Minibinder design against a bacterial DSBA-like thioredoxin domain-containing protein

Target sequence: MLRVVVYGDFNCPYSCLASSRVDVLLNAGSAQVEWRAVEHDLTIPATGQAVSGDLEVTLDREITEIRSLLRPGERFPIRRPPLRPNTRSAILAFAAAAPEHSDELRRALFAALWFDGRDTGARTVLDELGAPVTDHDPAGVAGAWRDAWLGLERVLVPMLVLPDGYVSRGLGALARLADLADLAPPSRDPA

Starting binder, 64 residues: MLTPKDEAIIRKQVEEEKSGGDFNAKNFDKMAKHLYASLKARNPGSRLSEEEFYAFLSQIWREQ

Co-folded model of the target and the binder:
């Protein structure tokens, strides 16, 4: 059984695609995946950032790029959200989740933002998702994830760590997840 | 035997790996293993041997 670690952040659309591909891999029963949530941008205010101006342009470009990365038959209908959330509370809640519920909560957190446009930094949204809000990390789980993530050179999200310690980053992580999940090959292969 | 089509496929994979910043000497053997696995997954009819792949990947590495 293949055992991998994936680092991602709930406000990152590339991490959201990684999460979708992780679900394909898990549903196939071919791997165990440990998702480690990290806050990759510490500059986001507690109330989040309204998506306008330069941020709107950046997110549109990223979503366009993500659509170009989809494999034949892959469905990933995300939409640009109206706000880029602070993810600290969501990460702490995810780190506190019981292991048998963590995959479900991961899916819910990504979907709430990227499909439904909801502020996953808001207590009321987290409560509705069954993600109990906490002000700290009493078991040290989120802190341990962050320490391990920062210990990998050239950190970003998403990152994929294979059992032999090989690390794939960003677009490479997304491609390797697609290959591990046995998605159809990219359709463009000119002779 | 390494064909020009094989070379093009391998160079495209290297560019994908470079985009993540993982094409470096510290991880060459691990990288080569995983790139070869990806090549075979994406090209199931490929007759390229692992030895031929490693040799060409080593050549690309030296070009850096």
């Amino acid at each position: 059984m293949l055992r991998v670690v994936v680092y991602g952040d709930f406000n990152c659309p590339y991490s959201c695609l990684a999460s979708s591909r992780v679900d394909v891999l898990l549903n196939a029963g071919s791997a165990q995946v440990e998702w480690r949530a990290v806050e990759h941008d510490l500059t986001i205010p507690a109330t989040g950032q309204a998506v306008s101006g330069d941020l709107e342009v950046t997110l549109d470009r990223e979503i366009t790029e993500i659509r170009s990365l989809l494999r034949p038959g892959e469905r990933f209908p995300i939409r640009r959200p109206p706000l880029r959330p602070n993810t600290r509370s969501a990460i702490l809640a995810f780190a506190a989740a019981a292991p048998e519920h963590s995959d479900e909560l991961r899916r819910a957190l990504f979907a709430a933002l990227w499909f439904d446009g909801r502020d996953t930094g808001a207590r009321t949204v987290l409560d509705e998702l069954g993600a109990p809000v906490t002000d700290h990390d009493p078991a040290g789980v989120a802190g341990a994830w962050r320490d391990a993530w920062l210990g990998l050179e050239r950190v970003l999200v998403p990152m994929l760590v294979l059992p032999d310690g090989y690390v794939s980053r960003g677009l490479g992580a997304l491609a390797r997840l697609a290959d591990l999940a046995d998605l159809a090959p990219p359709s463009r292969d000119p002779a | 035997m390494l064909t020009p089509k094989d070379e093009a496929i391998i160079r495209k994979q290297v560019e994908e790996e470079k985009s993540g910043g993982d094409f470096n000497a510290k991880n060459f053997d691990k990288m080569a293993k995983h790139l070869y696995a990806s090549l075979k997954a994406r090209n199931p009819g490929s007759r390229l041997s692992e030895e031929e792949f490693y040799a060409f990947l080593s050549q690309i590495w030296r070009e850096q």

The site comprised a target strand carrying Tyr166, a helix carrying Arg176 and Asp179, and nearby loops with Arg154 and Asp164. The binder met it with its first two helices and the loop between them. All structures and binding effects here were predicted by a model, and experiments might show otherwise. Each step mutated the parent, meaning the best design up to that point.

Step 1 changed binder Glu16 to Ala and His34 to Leu. Computed binding fell sharply, and the binder had no reliable placement. Glu16 had only grazed the target, whereas His34, in the second helix, had rested against target Leu162 and Tyr166 and hydrogen-bonded to Asp164. Leucine cannot make that bond, so it was the likelier cause.

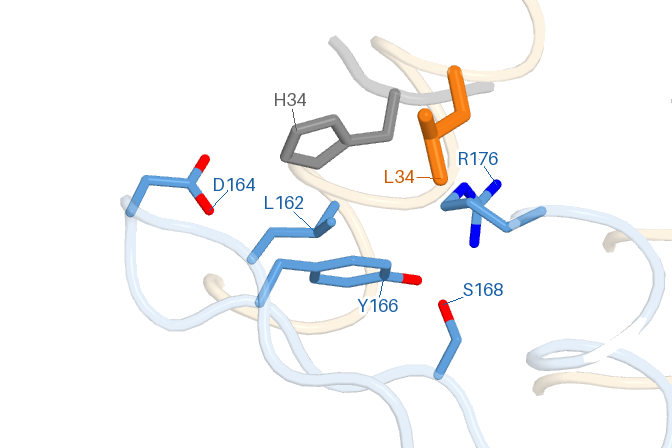
His34 (gray) to Leu (orange), overlaid on the parent's pose, with target Leu162, Asp164 and Tyr166 in blue. The close-ups each come from a single predicted structure, whose polar contacts are dashed; the text counts only contacts that most of the models share.

Step 2 combined Asn24 to Glu with Lys30 to Arg and left the modelled interaction about the same. Arg30 kept the lysine's hydrogen bond to the target's Asp164 backbone and its contact with Tyr166. In the binder's loop, Glu24 gained a salt bridge to target Arg154 but also neared Glu153, so attraction and repulsion may have cancelled.

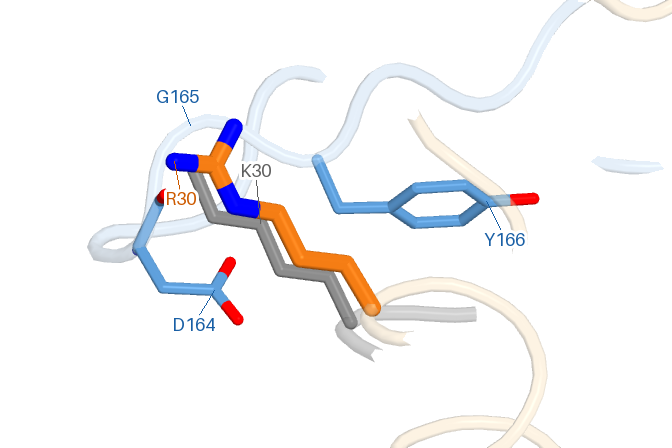
Lys30 to Arg, with target Asp164, Gly165 and Tyr166.

In step 3, Asn27 to His and Leu35 to Lys were expected to hurt badly. No dependable pose emerged. The loop residue Asn27 had lain against target Tyr166, and Leu35 had brushed Arg176. A bulkier ring at the former or a repelling positive charge at the latter could have been responsible.

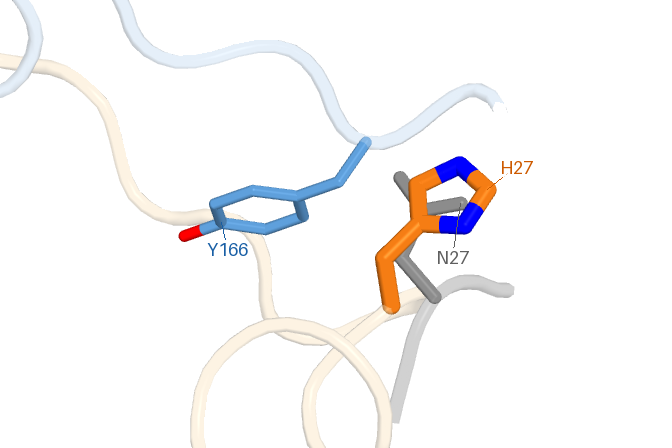
Asn27 to His, with target Tyr166.

Step 4, Lys30 to Glu with Arg42 to Leu, made the modelled interaction much weaker and left the pose uncertain. Lys30 had bonded to the backbone of target Asp164, and Arg42 had formed a salt bridge with Asp179. The pair removed both positive charges and put an acid where it would probably repel Asp164.

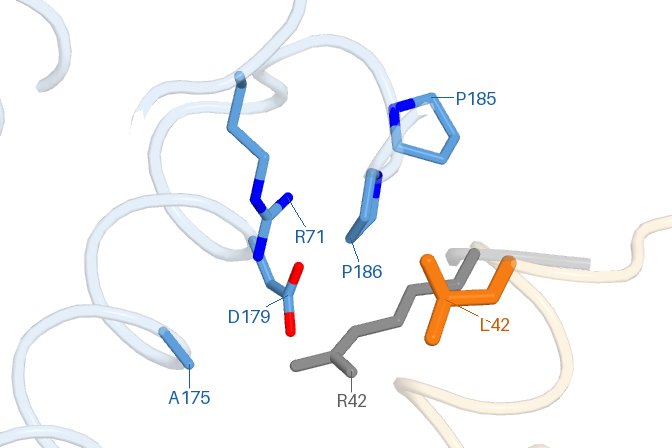
Arg42 to Leu, overlaid on the parent's pose, with target Arg71, Asp179 and Pro186.

With Lys12 to Gln and Lys18 to Ala in step 5, computed binding went up greatly, and this design became the parent. Neither first-helix lysine had held a lasting contact. Gln12 reached target Pro186, while Ala18 stayed clear. Elsewhere, binder Glu16 settled against Ala175 and Ser19 against Leu171, though Asp22 lost its salt bridge to Arg154. Shedding positive charge may have suited this arginine-rich site, but neither mutation was tried alone.

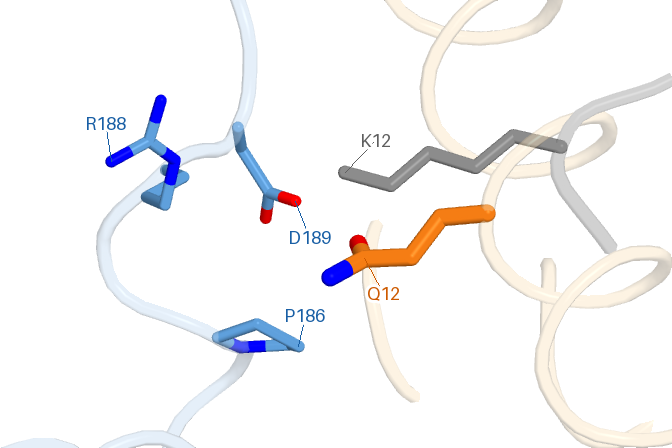
Lys12 to Gln, with target Pro186, Arg188 and Asp189.

Step 6 introduced Pro4 to Gly and Glu17 to Ile, and the modelled interaction got far weaker. Glu17 had hydrogen-bonded to target Tyr166 and paired with Arg176. Isoleucine could do neither and merely skimmed Tyr166. Gly4 gave up only a faint contact with Pro190, although it might also have loosened the first helix.

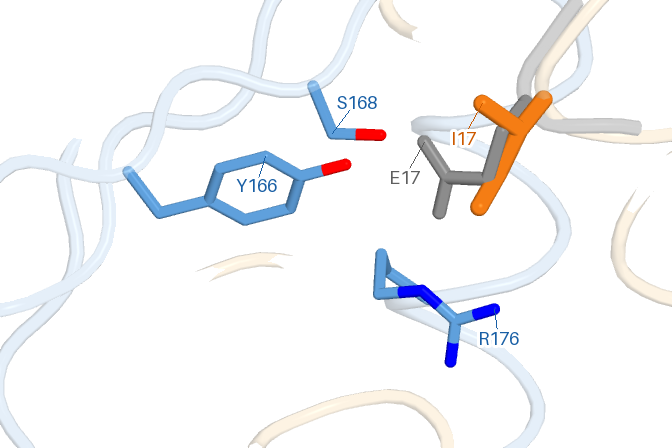
Glu17 to Ile, with target Tyr166, Ser168 and Arg176.

Glu15 to Leu, alone in step 7, brought a large drop in computed binding. Neither side chain at this first-helix position engaged the target, and the loss of binder Gln12's contact with Pro186 hardly explained the result. Removing a negative charge near a basic surface was one possible reason.

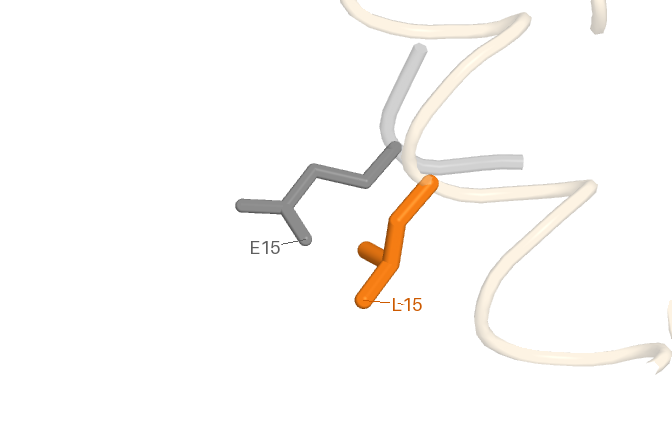
Glu15 to Leu, with no target residue close enough to draw.

Step 8 paired Ser19 to Phe with Leu35 to Ser, which was expected to hurt. Phe19 left target Leu171 and bonded through its backbone to Arg154, while the smaller Ser35 lost most of leucine's contact with Arg176. The binder's loop contacts shifted, and Glu16 lost its backbone hydrogen bond to target Gly172, suggesting a poorer fit.

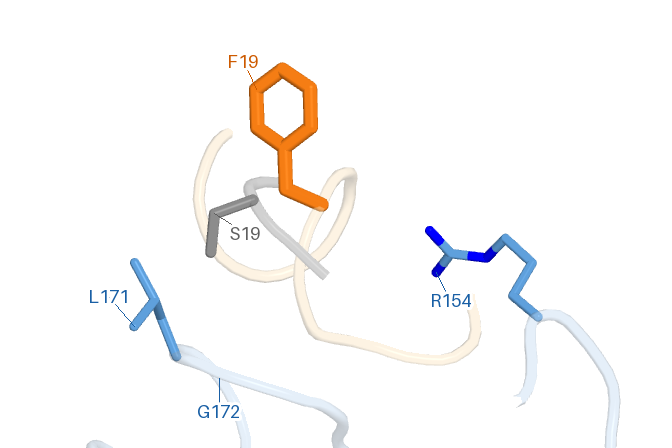
Ser19 to Phe, with target Arg154, Leu171 and Gly172.

In step 9, Gln13 to Phe and Ala41 to Val strengthened the modelled interaction, and both were carried forward. Neither original residue had touched the target consistently. Val41, in the second helix, now leaned on target Asp179, and Phe13 lightly met Arg176 and Asp179. Binder Glu17 also settled against Arg176. Extra nonpolar cover around the target helix may have outweighed the loss of binder Asp22's salt bridge to Arg169.

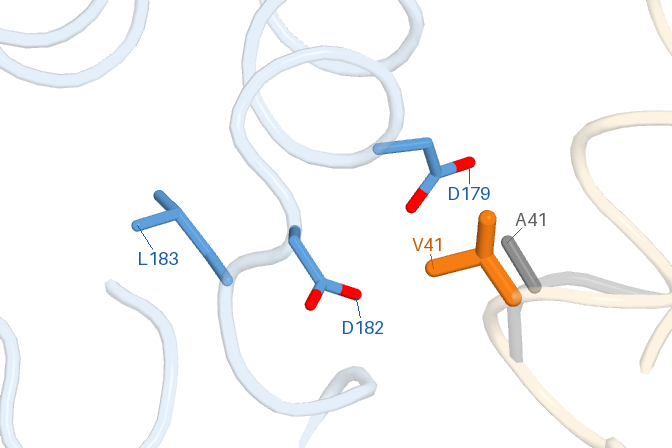
Ala41 to Val, with target Asp179, Asp182 and Leu183.

Step 10 changed Glu17 to Tyr and Ser19 to Lys. Computed binding went down steeply. Tyr17 lay along the target helix and hydrogen-bonded to Asp179 and the Arg176 backbone, but gave up glutamate's bonds to Tyr166 and Ser168 and its salt bridge to Arg176. Lys19 touched Leu171 while adding positive charge. Together with step 6, this suggested that position 17 needed its acid.

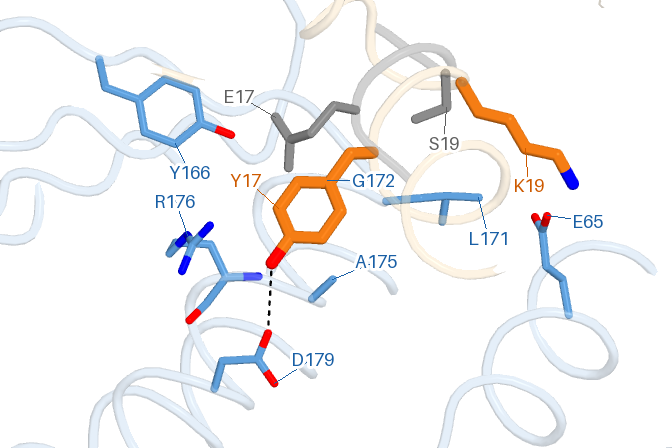
Glu17 to Tyr and Ser19 to Lys, with target Tyr166, Leu171, Arg176 and Asp179.

Step 11, Glu16 to Tyr, made no appreciable difference to computed binding, so the parent stayed. The ring spread over target Leu69, Leu171 and Ala175, replacing a salt bridge to Arg176 and a backbone bond to Gly172. Binder Arg42 also lost its salt bridge to Asp179. Nonpolar contact apparently made up for the polar losses.

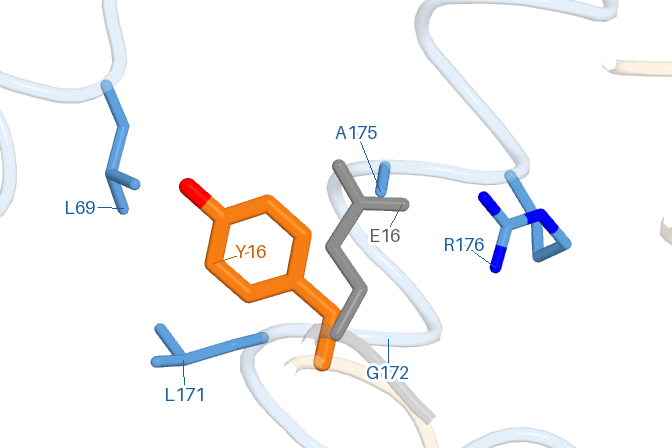
Glu16 to Tyr, with target Leu69, Leu171, Ala175 and Arg176.

Asn24 to Glu returned on its own in step 12, and the modelled interaction held level. Asparagine had made no lasting contact. Glutamate again sat near the like-charged target Glu153, this time without pairing with Arg154, and was not kept.

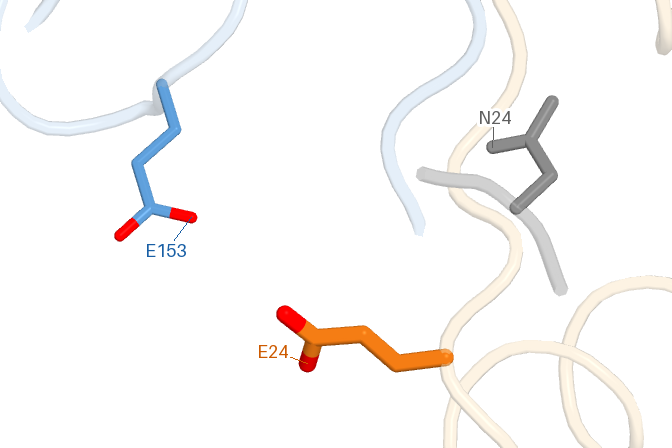
Asn24 to Glu, with the parent overlaid on the new pose and target Glu153 shown.

Step 13, Trp61 to Tyr, was expected to help and gave a new parent. Neither residue, in the binder's third helix, had a stable target contact. In the loop, however, binder Gly21 gained a backbone hydrogen bond to target Arg154, and Asp22 paired with Arg154 and touched Ser168. The effect was presumably indirect, perhaps through the way the binder's helices fitted together.

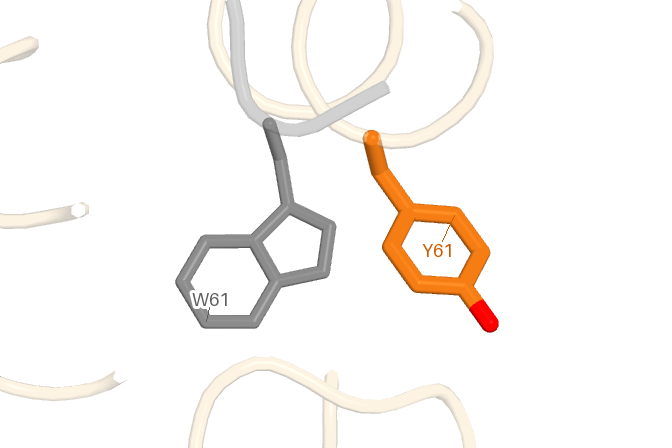
Trp61 to Tyr, with no target residue near enough to show.

After Gly20 to Phe and Arg42 to His in step 14, computed binding went down. Phe20, at the end of the first helix, kept the backbone bond to target Arg154 and added contacts from Leu156 to Leu171, but binder Ser19 and Asp22 lost their contacts with Leu171 and Ser168, respectively. His42 traded the Asp179 salt bridge for hydrogen bonds to Asp179 and Arg188. Either that trade or crowding at the turn could have been the cost.

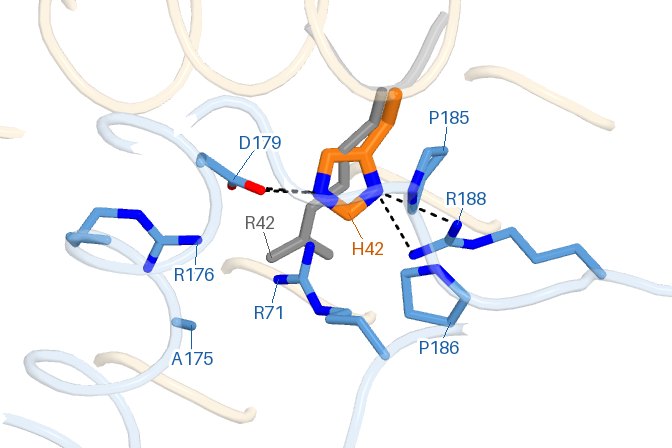
Arg42 to His, with target Asp179, Pro185, Pro186 and Arg188.

Step 15 combined Glu16 to Tyr with Ser38 to His, and the modelled interaction got weaker. Tyr16 again covered target Leu69, Leu171 and Ala175. In the second helix, His38 kept serine's hydrogen bond to Asp179 and also reached Arg176 and Leu180. Since Tyr16 alone had been neutral in an earlier parent, the larger histidine was the likelier culprit despite its added contacts.

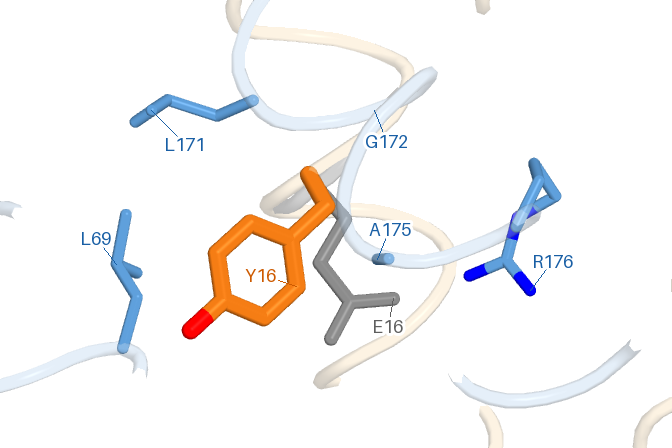
Glu16 to Tyr, with target Leu69, Leu171, Gly172 and Ala175.

Ser19 to Leu and Met31 to Tyr, in step 16, lowered computed binding considerably. Each kept its target partner, Leu171 and Tyr166 respectively. Yet binder Glu17 lost its hydrogen bond to Tyr166, and Glu16 its backbone bond to Gly172. The bulkier side chains may have nudged the first helix out of place.

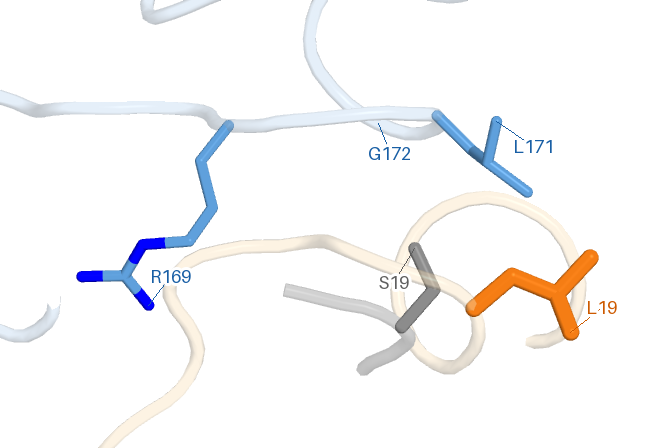
Ser19 to Leu, with target Arg169, Leu171 and Gly172.

Step 17 changed Glu16 to Leu and Arg42 to Gln, leaving computed binding essentially unchanged and the parent in place. Leu16 exchanged glutamate's polar bonds for contact with target Leu171. Gln42 hydrogen-bonded to Asp179 and Arg188, and relief from repulsion by target Arg71 and Arg176 may have offset its lost salt bridge.

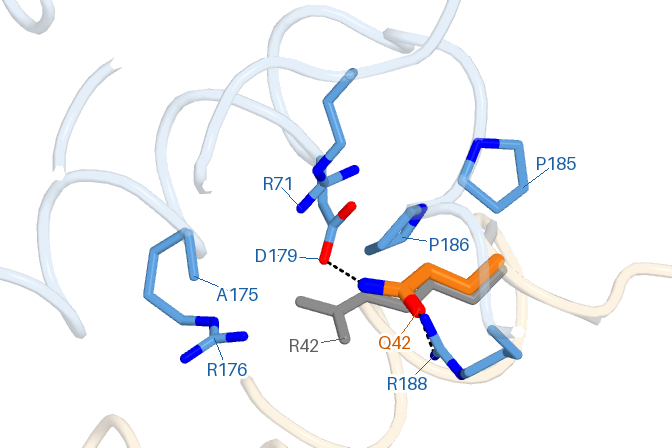
Arg42 to Gln, with target Arg71, Arg176, Asp179 and Arg188.

The best design came from step 13 and carried Lys12 to Gln, Gln13 to Phe, Lys18 to Ala, Ala41 to Val and Trp61 to Tyr. Its predicted binding was far stronger than the starting binder's, with a confidently modelled interface.

Final sequence: MLTPKDEAIIRQFVEEEASGGDFNAKNFDKMAKHLYASLKVRNPGSRLSEEEFYAFLSQIYREQ

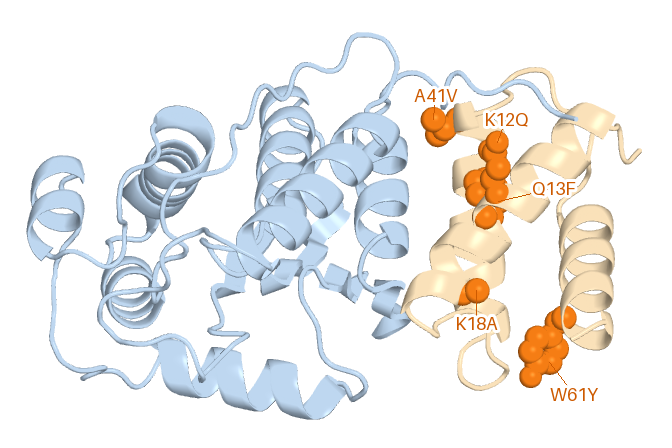
The final complex, with the target pale blue, the binder pale orange and the mutated side chains as orange spheres.

Overall, the predictions favored an acid at binder position 17, bridging target Tyr166, Ser168 and Arg176, followed by a compact Ser19, Gly20 and Gly21 turn and Asp22 facing target Arg154 and Arg169. Around target Asp164 and Tyr166, they favored retaining binder Asn27, Met31 and His34, with lysine or arginine at 30. Against the target helix, they favored a small hydrogen-bonding residue at 38, nonpolar ones at 13, 35 and 41, and a hydrogen-bond donor at 42. Position 16 accepted acidic or large nonpolar side chains. Most of these preferences were inferred from paired mutations, while single mutations supported keeping Glu15 and placing tyrosine at 61, both without direct target contact. The predictions argued against losing the acids at 15 or 17, placing lysines near the target's arginines, and adding bulk at 19, 20 or 38, even when it brought new contacts.